# Fitting a nanobody to a PilZ domain protein

How can a binder cover greasy side chains without stranding the charged groups beside them? That is the problem posed by this site on a PilZ domain-containing protein from Thiotrichaceae, where acidic and hydrophobic residues mingle across loops and helices. Burying hydrocarbon is favorable, but a carboxylate taken out of water needs new polar partners.

Target sequence: MENEYPPRPPRKELLFYLNILDEKTHEPLGHLVNLSNEGMMIIITDKLSAFQKGQVKNVSLQLPDFDEFTKKFINLQVEIRWMKPDINPTLYRIGCYFVEINSDDLPIIKQVQDVLGF

Starting nanobody: QVQLVESGGGLVQAGGSLRLSCAASGSLFGILLSGWYRQAPGKQRELVATITSRDSTLYADSVKGRFTISRDNAKNTVYLQMNSLKPEDTAVYYCRHARLAGPGKIEYWGQGTQVTVSS

Computed backbone of the complex, before any changes:
């Protein structure tokens, strides 16, 4: 049998490793795909039944593990605005708006956008 | 695989200027952060300046207003312009490029260039 080298992850795959967690339970919910000052898009592989349009969720956004970030996570309250399949049919995209953002976190959200190129 | 080579260090009188260069060989694909660290004898290595993929910059408070980071993508080179140098700036300066890799990170480091500021 032939052995294969592990593939190198593409740039898009690297973004999928910034975790979105349930703030209370720390359960992984999905991964960050896009970020703006008004909201975020996440991708999930699990059942859509954990998400409902109009639902408000308290989540933690994992920050990149670089010295430029002094925190490991920030906590956000988001409203689920839409849910749809990804081009890859095993994945779903969830669009969220921020219900309210702590003013101390706005510079951090902008920093993530600058580093990741959103 | 990326190799980084710093240059431009040396001995300079207080108040003087130096320009450091960090040339990269190999692909910089996926690099999110580029920057400079320094380490003085007996001290921990510290972040000096960072430039992001969107050209946003971050500086340590101790160098803000005196140092300027910049990038030339055509030459795969990152620069640190150091003005109004002080003896406290004496250190080995290291170039670093960084990207995310799966659940973790990859950092590429140069071997360092000595900067010595005499009073």
């Amino acid at each position: 049998m032939e052995n294969e080298y592990p593939p190198r992850p593409p740039r898009k795959e690297l973004l999928f490793y910034l975790n979105i967690l349930d703030e209370k339970t720390h359960e992984p919910l999905g991964h960050l795909v896009n970020l703006s000052n008004e909201g975020m898009m996440i991708i999930i592989t699990d059942k859509l039944s954990a998400f409902q349009k109009g639902q408000v969720k308290n989540v933690s956004l994992q920050l990149p593990d670089f010295d430029e970030f002094t925190k490991k996570f920030i906590n956000l309250q988001v409203e689920i605005r839409w849910m749809k399949p990804d081009i890859n049919p095993t994945l779903y995209r969830i669009g969220c708006y921020f219900v309210e953002i702590n003013s101390d976190d706005l510079p951090i959200i902008k920093q993530v956008q600058d580093v990741l190129g959103f | 695989q990326v190799q980084l080579v710093e240059s431009g260090g040396g001995l300079v009188q207080a108040g003087g200027s130096l320009r450091l260069s960090c040339a990269a060989s190999g692909s910089l694909f996926g690099i999110l952060l580029s920057g400079w660290y320094r380490q003085a004898p007996g001290k921990q290595r510290e972040l000096v300046a960072t430039i992001t993929s969107r050209d946003s910059t971050l500086y340590a408070d101790s160098v803000k207003g005196r140092f300027t980071i910049s990038r030339d993508n055509a030459k795969n080179t990152v620069y640190l312009q150091m003005n109004s140098l002080k003896p406290e700036d004496t250190a080995v300066y290291y170039c670093r490029h960084a990207r995310l890799a799966g659940p973790g990170k990859i950092e590429y480091w140069g071997q360092g260039t000595q900067v010595t500021v005499s009073s």

All structures and binding effects here are computed predictions, with no experimental measurement behind them. Residues are numbered sequentially along each chain, not by an antibody scheme.

At the start, binder Leu32, Leu33, Ala98 and Leu100 gather around target Phe66. Binder Tyr37, Thr50, Ser56 and Arg96 supply polar partners for target Asp67, Glu68 and Asp114. Each variant is built from and compared with the working design, meaning the best so far.

## 1. S56K/A101Y

Problem: Can I order S56K/A101Y without worrying about losing binding?

Solution: No, predicted binding drops sharply. In CDR2, Ser56 donates a hydrogen bond to target Asp114, whereas lysine only rests against it. Tyr101 in CDR3 grazes target Glu13, Leu15 and Phe16, where alanine has no steady contact. The binder shifts and loses other hydrogen bonds, so an opposite charge alone seems insufficient.

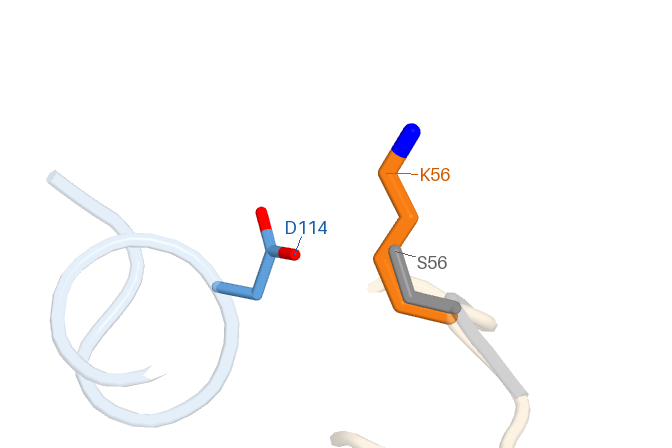
S56K beside target Asp114, with the old side chain gray, the new one orange and the target blue. Here and below, any dashes link polar atoms that lie close in one sampled model; the text follows the consensus of the predictions, so the two can differ.

## 2. L33R/R54E

Problem: Will L33R/R54E let the binder engage the target more strongly?

Solution: No, much less strongly, by prediction. Leu33 in CDR1 touches target Phe66, Glu68 and Val115, while Arg54 in CDR2 lies against Asp114 and Gly117. The variant cannot be placed reliably. Plausibly, Arg33 brings charge into a largely greasy spot while Glu54 repels the aspartate.

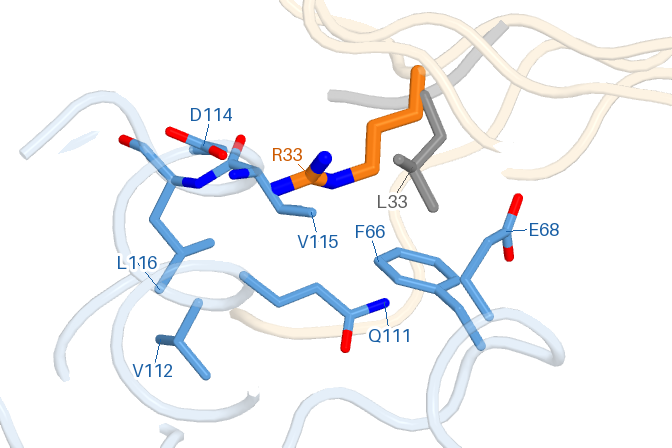
L33R overlaid on the earlier pose, near target Phe66, Glu68 and Val115.

## 3. R54Y/L100Y

Problem: Is R54Y/L100Y a stronger or weaker binder than the working design?

Solution: Far weaker, the prediction says. Binder Arg54 hydrogen-bonds to the backbone of target Phe118, and Leu100 in CDR3 nestles against Leu14 and Phe66. With both replaced, no dependable complex emerges. The rigid rings may fit poorly, though either mutation could be responsible.

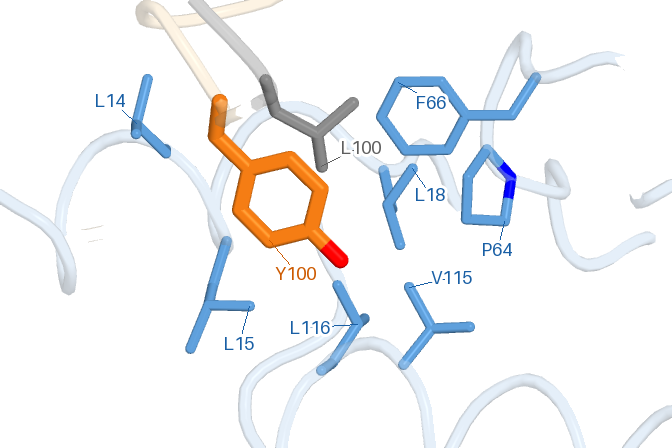
L100Y overlaid on the earlier pose, among target Leu14, Pro64, Phe66 and Leu116.

## 4. S53A/S56K

Problem: Can I make S53A/S56K without sacrificing binding?

Solution: No, binding is expected to fall steeply. In CDR2, Ala53 gives up serine's faint contact with target Asp114 and Val115, and Lys56 again lacks the hydrogen bond to Asp114. Binder Tyr37, Thr50 and Arg54 lose hydrogen bonds too. Lys56, shared with variant 1, is the likelier culprit.

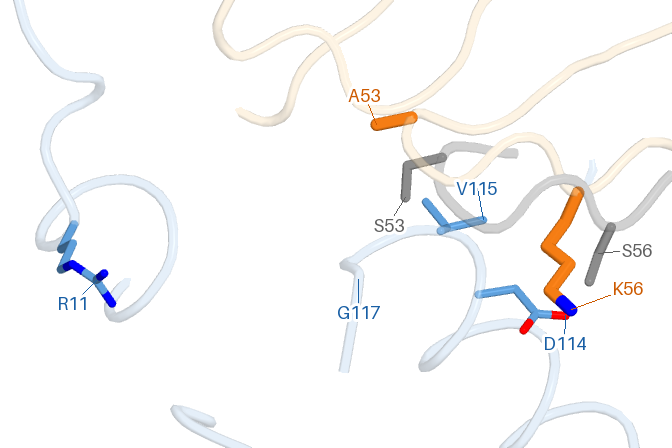
S56K and S53A with target Arg11, Asp114, Val115 and Gly117.

## 5. L33I/A101V

Problem: Will L33I/A101V tighten the binder's hold?

Solution: No, the modelled hold is weaker. Ile33 keeps target Phe66 and Glu68 but loses leucine's contact with Val115. Val101, like alanine, finds no lasting partner. The binder moves, and its Leu100 leaves target Leu14. Branching nearer the backbone may suit position 33 less well.

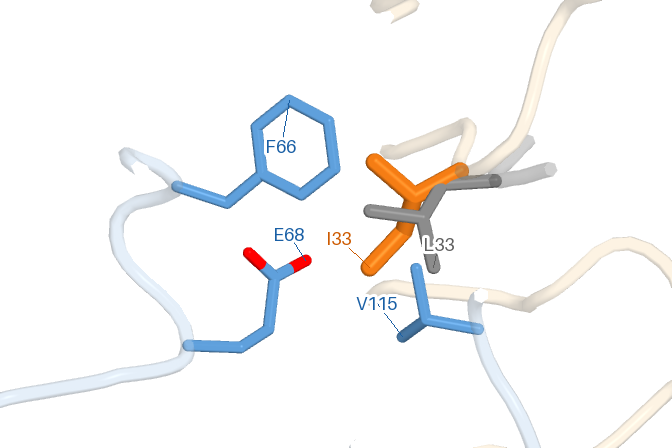
L33I with target Phe66, Glu68 and Val115.

## 6. L32K/R54I

Problem: Does L32K/R54I bind more strongly or more weakly than the working design?

Solution: Much more weakly, as computed. Leu32 in CDR1 covers target Phe66 and Val115, an unpromising setting for a charged lysine. Isoleucine at 54 cannot reproduce arginine's side-chain hydrogen bond to the target backbone. Both explanations are inferences, since the variant's placement is uncertain.

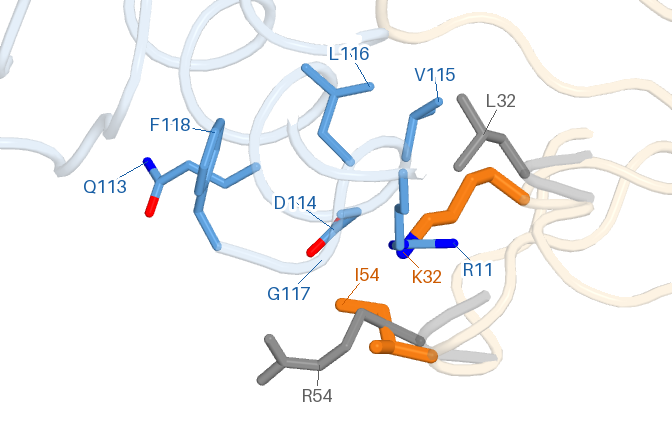
R54I and L32K overlaid on the earlier pose, near target Asp114, Val115 and Phe118.

## 7. R96W/P103L

Problem: Is R96W/P103L safe to order if I want to keep binding?

Solution: No, a large loss is predicted. In CDR3, Arg96 forms a salt bridge with target Glu68, while Pro103 merely brushes Tyr17. The variant has no convincing binding arrangement, perhaps because bulky, neutral tryptophan deprives the glutamate of its countercharge.

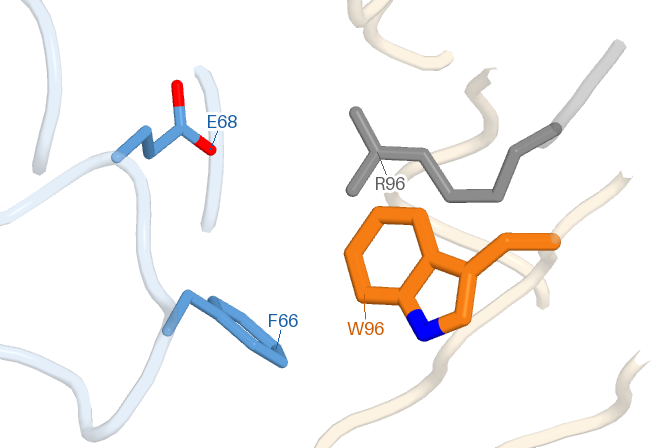
R96W with target Phe66 and Glu68.

## 8. S53G/P103A

Problem: Will S53G/P103A make the binder engage more strongly?

Solution: No, about as strongly in the prediction. Gly53 trades light contact with target Asp114 and Val115 for light contact with Arg8, and Ala103 loses proline's brush with Tyr17. Neither original side chain appears essential at this stage. The starting nanobody remains the working design.

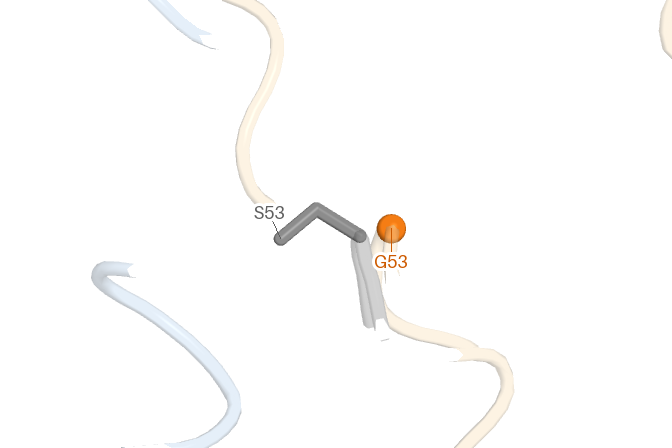
S53G, with no target residue close enough to be drawn.

## 9. L28I/S34Q

Problem: Is L28I/S34Q stronger or weaker than the working design?

Solution: Stronger, by prediction, and both mutations are carried forward. Neither original CDR1 residue touches the target steadily. Now Ile28 sits against target Pro6 and Gln34 just reaches it, although binder Leu100 loses target Leu14. Covering the nonpolar proline ring may explain the gain, but the two mutations are not tested separately.

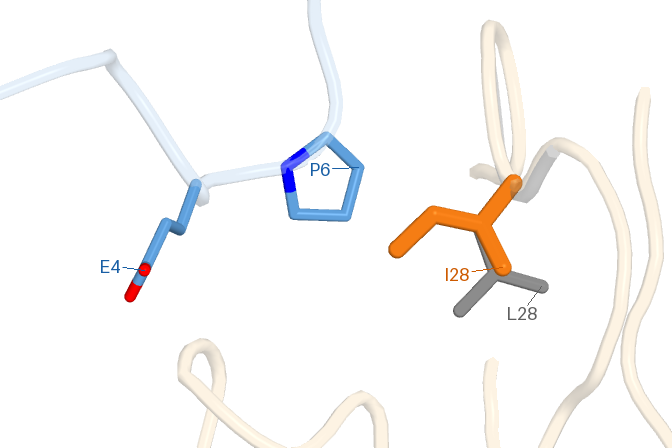
L28I with target Glu4 and Pro6.

## 10. G102D/P103R

Problem: Can I order G102D/P103R without risking binding?

Solution: Yes, predicted binding holds steady. Both original CDR3 residues skim target Tyr17. Asp102 instead approaches the like-charged Glu13, Arg103 finds no stable partner, and binder Ile28 slips off target Pro6. These contacts do not explain why there is no clear cost. The working design is unchanged.

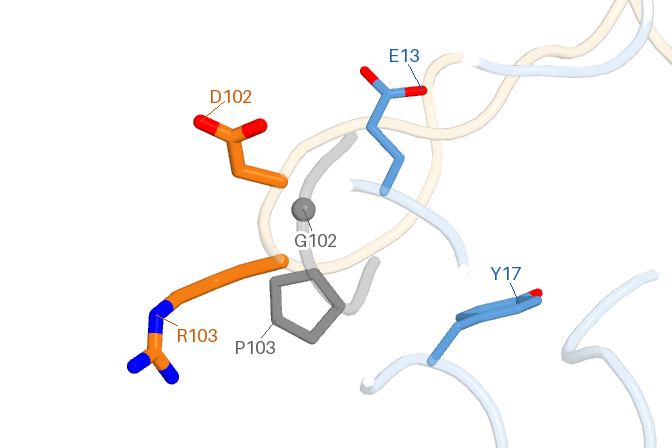
G102D and P103R with target Glu13 and Tyr17.

## 11. F29L/L32W

Problem: Will F29L/L32W strengthen engagement with the target?

Solution: No, computed engagement is far weaker. In the working design's CDR1, Phe29 lies on target Pro7, and Leu32 now meets Pro9 and Val115. The variant yields no trustworthy complex. Leucine may miss the favorable pairing of an aromatic ring with proline, and tryptophan may be too large for position 32.

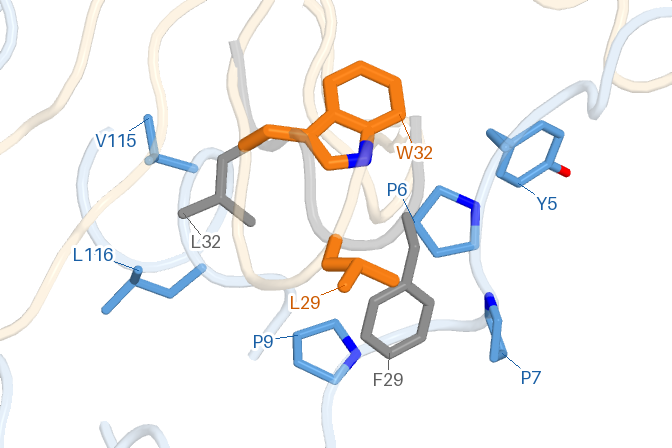
L32W and F29L with target Pro7, Pro9, Val115 and Leu116.

## 12. F29Y/L32I

Problem: Is F29Y/L32I a stronger or weaker binder than the working design?

Solution: Stronger, as modelled, so both mutations join the working design. Tyr29 extends phenylalanine's contact with target Pro7 to Arg8 and Pro9. Ile32 meets Phe66 in place of Pro9 and Val115. Binder Ile28 gains target Tyr5, and Ile31 and Gln34 settle against Pro6, while binder Arg54 loses its packing against Asp114. Together, these conservative changes seem to seat CDR1 better along the target's N-terminal stretch.

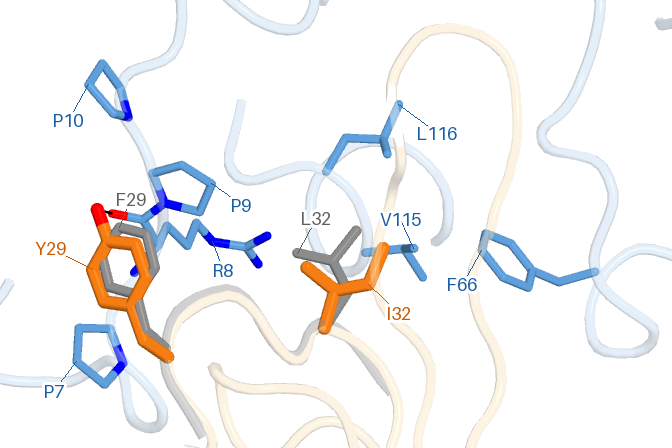
L32I and F29Y with target Pro7, Arg8, Pro9, Phe66 and Val115.

## 13. Y29I/K105S

Problem: Can I introduce Y29I/K105S and still keep binding?

Solution: No, expected binding falls greatly. Binder Tyr29 spans target Pro7 to Pro9, and Lys105 in CDR3 pairs with Asp65 while leaning on Phe66. The variant's position is unresolved. Isoleucine lacks the aromatic face and serine lacks both reach and charge, so either could hurt.

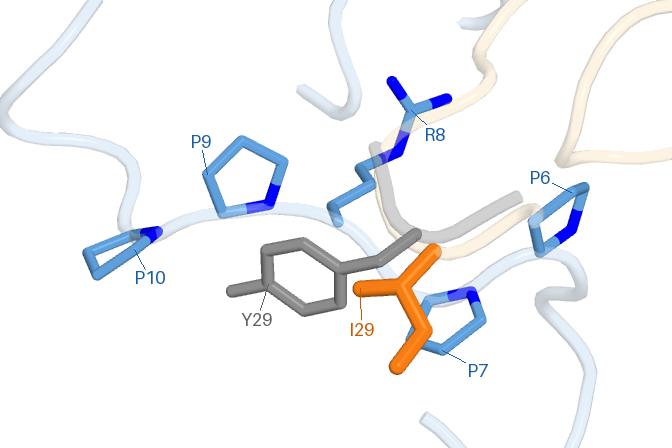
Y29I overlaid on the earlier pose, beside target Pro7, Arg8 and Pro9.

## 14. I31R/S53H

Problem: Will I31R/S53H let the binder grip more firmly?

Solution: No, far less firmly, by prediction. Ile31 in CDR1 contacts target Pro6. Binder Ser53, once marginal, now shares a backbone hydrogen bond with target Tyr5 and also bonds to Arg8. No reliable placement is found for the variant; the larger side chains may crowd this stretch.

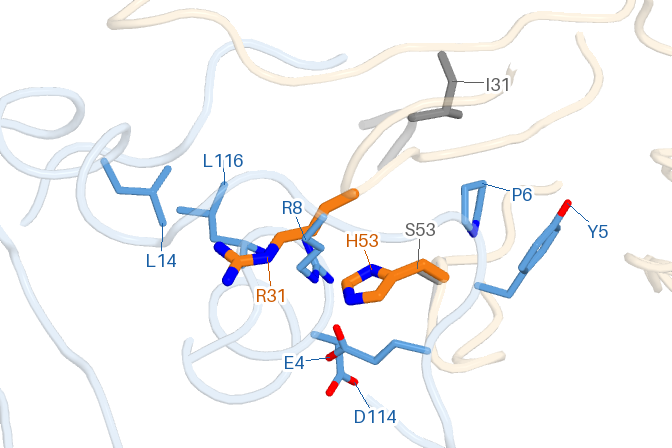
I31R and S53H overlaid on the earlier pose, near target Tyr5, Pro6 and Arg8.

## 15. G30N/S56K

Problem: Does G30N/S56K come out stronger or weaker than the working design?

Solution: Much weaker in the computed comparison. Gly30 in CDR1 makes a backbone hydrogen bond with target Pro7, whereas Asn30 only grazes Arg11. Lys56 again forfeits the hydrogen bond to Asp114. The binder shifts, its Ile28 leaving target Pro6 and its Tyr29 leaving Pro7 and Arg8. Glycine may permit a close backbone approach, but S56K confounds that reading.

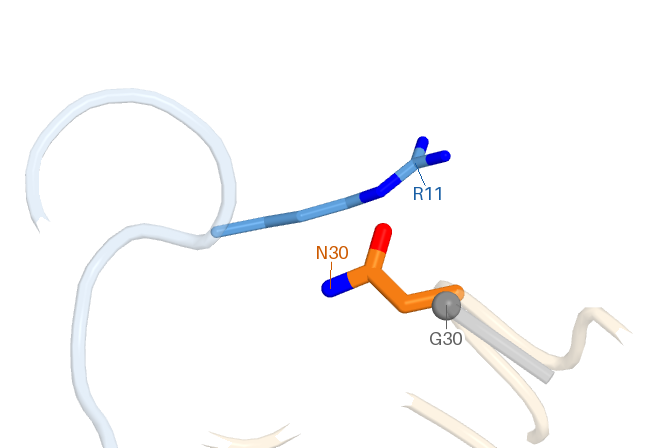
G30N with target Arg11.

## 16. R96H/P103Q

Problem: Can I order R96H/P103Q without fear of weaker binding?

Solution: No, predicted binding drops heavily. Binder Arg96 pairs with target Glu68, and Pro103 lightly touches Tyr17; the variant has no credible bound arrangement. Because variants 8 and 10 tolerate changes at 103, suspicion falls on histidine, which is shorter than arginine and mostly uncharged.

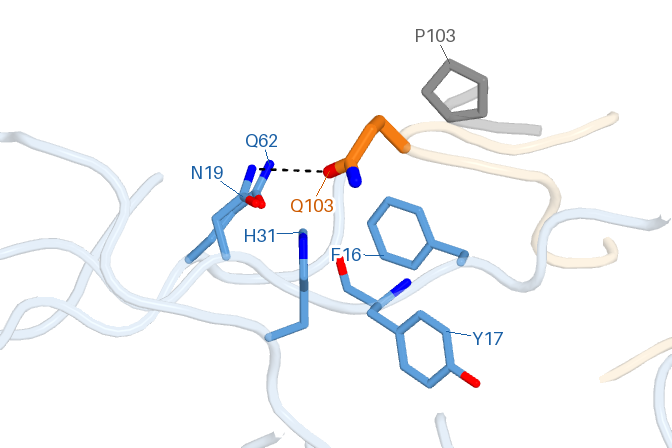
P103Q with target Phe16, Tyr17 and Gln62.

## 17. G102P/E107Y

Problem: Will G102P/E107Y help the binder engage more strongly?

Solution: No, about as strongly, as modelled. In CDR3, Pro102 firms up glycine's slight contact with target Tyr17. Where Glu107 hardly reaches target Phe66, Tyr107 lies against it and hydrogen-bonds to Asp67. Binder Leu100 also gains target Leu116. Why these additions bring no clear benefit is not evident, and neither mutation is kept.

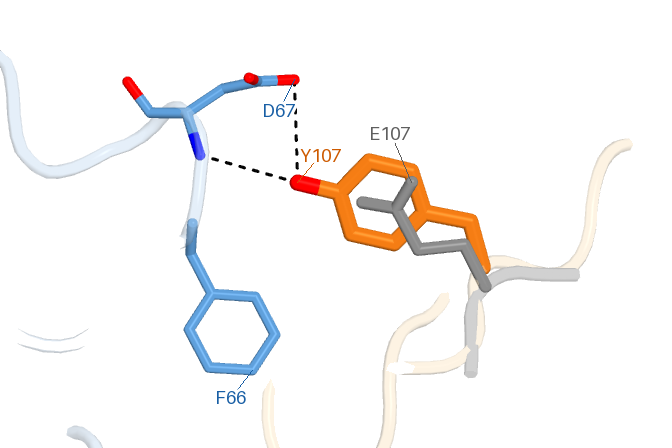
E107Y with target Phe66 and Asp67.

## 18. S53H/K105T

Problem: Is S53H/K105T a stronger or weaker binder than the working design?

Solution: Far weaker, according to the prediction. Binder Ser53 holds target Tyr5 and Arg8, while Lys105 secures Asp65 by a salt bridge and a hydrogen bond to its backbone. The variant cannot be positioned with confidence. Histidine may be too bulky and threonine cannot supply the charge, echoing variants 14 and 13 without isolating either cause.

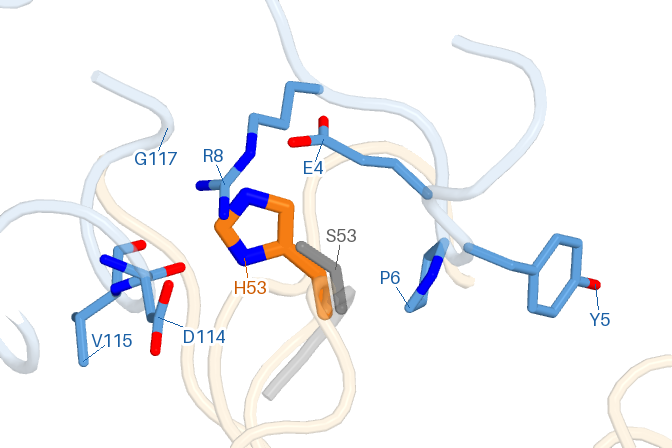
S53H overlaid on the earlier pose, near target Tyr5, Arg8 and Asp114.

## What this target wants

The best design is variant 12, which carries L28I/F29Y/L32I/S34Q and is predicted to bind far better than the starting nanobody.

Final sequence: QVQLVESGGGLVQAGGSLRLSCAASGSIYGIILQGWYRQAPGKQRELVATITSRDSTLYADSVKGRFTISRDNAKNTVYLQMNSLKPEDTAVYYCRHARLAGPGKIEYWGQGTQVTVSS

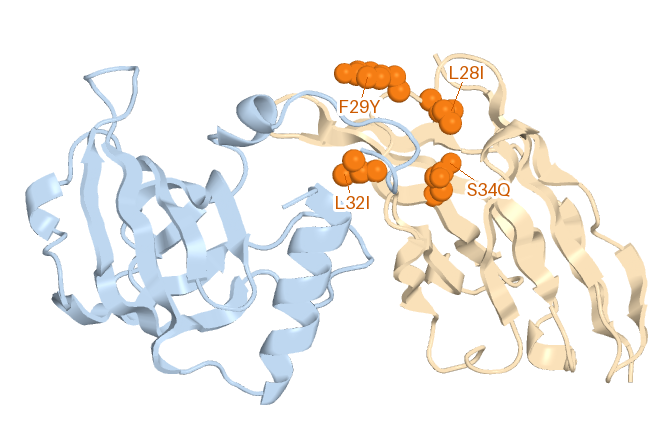
The final complex, with the target pale blue, the binder pale orange and side chains that differ from the start as orange spheres.

The predictions favor a CDR1 that follows the target's proline-rich stretch from Tyr5 to Pro9. The best combination has isoleucines at binder positions 28 and 31, an aromatic tyrosine at 29, glycine at 30 and glutamine at 34, supported by a small serine at 53. Around target Phe66 and Val115, they favor medium-sized aliphatic side chains: binder Ile32, Leu33 and Leu100. Shape seems to matter, since leucine-to-isoleucine accompanies a gain at 32 but a loss at 33.

They also favor keeping a well-placed partner for each target acid. Binder Lys105 serves Asp65, framework Tyr37 serves Asp67, Thr50 and Arg96 serve Glu68, and Arg54 and Ser56 serve Asp114, with Arg54 also reaching Glu4.

The changes to avoid in the binder are charges or large rings in the aliphatic cluster, lysine at 56, histidine at 53, and loss of the ring at 29 or the positive charges at 54, 96 and 105. Positions 102, 103 and 107 accept some changes without predicted benefit. Because every variant pairs two mutations, these preferences for individual positions remain inferences.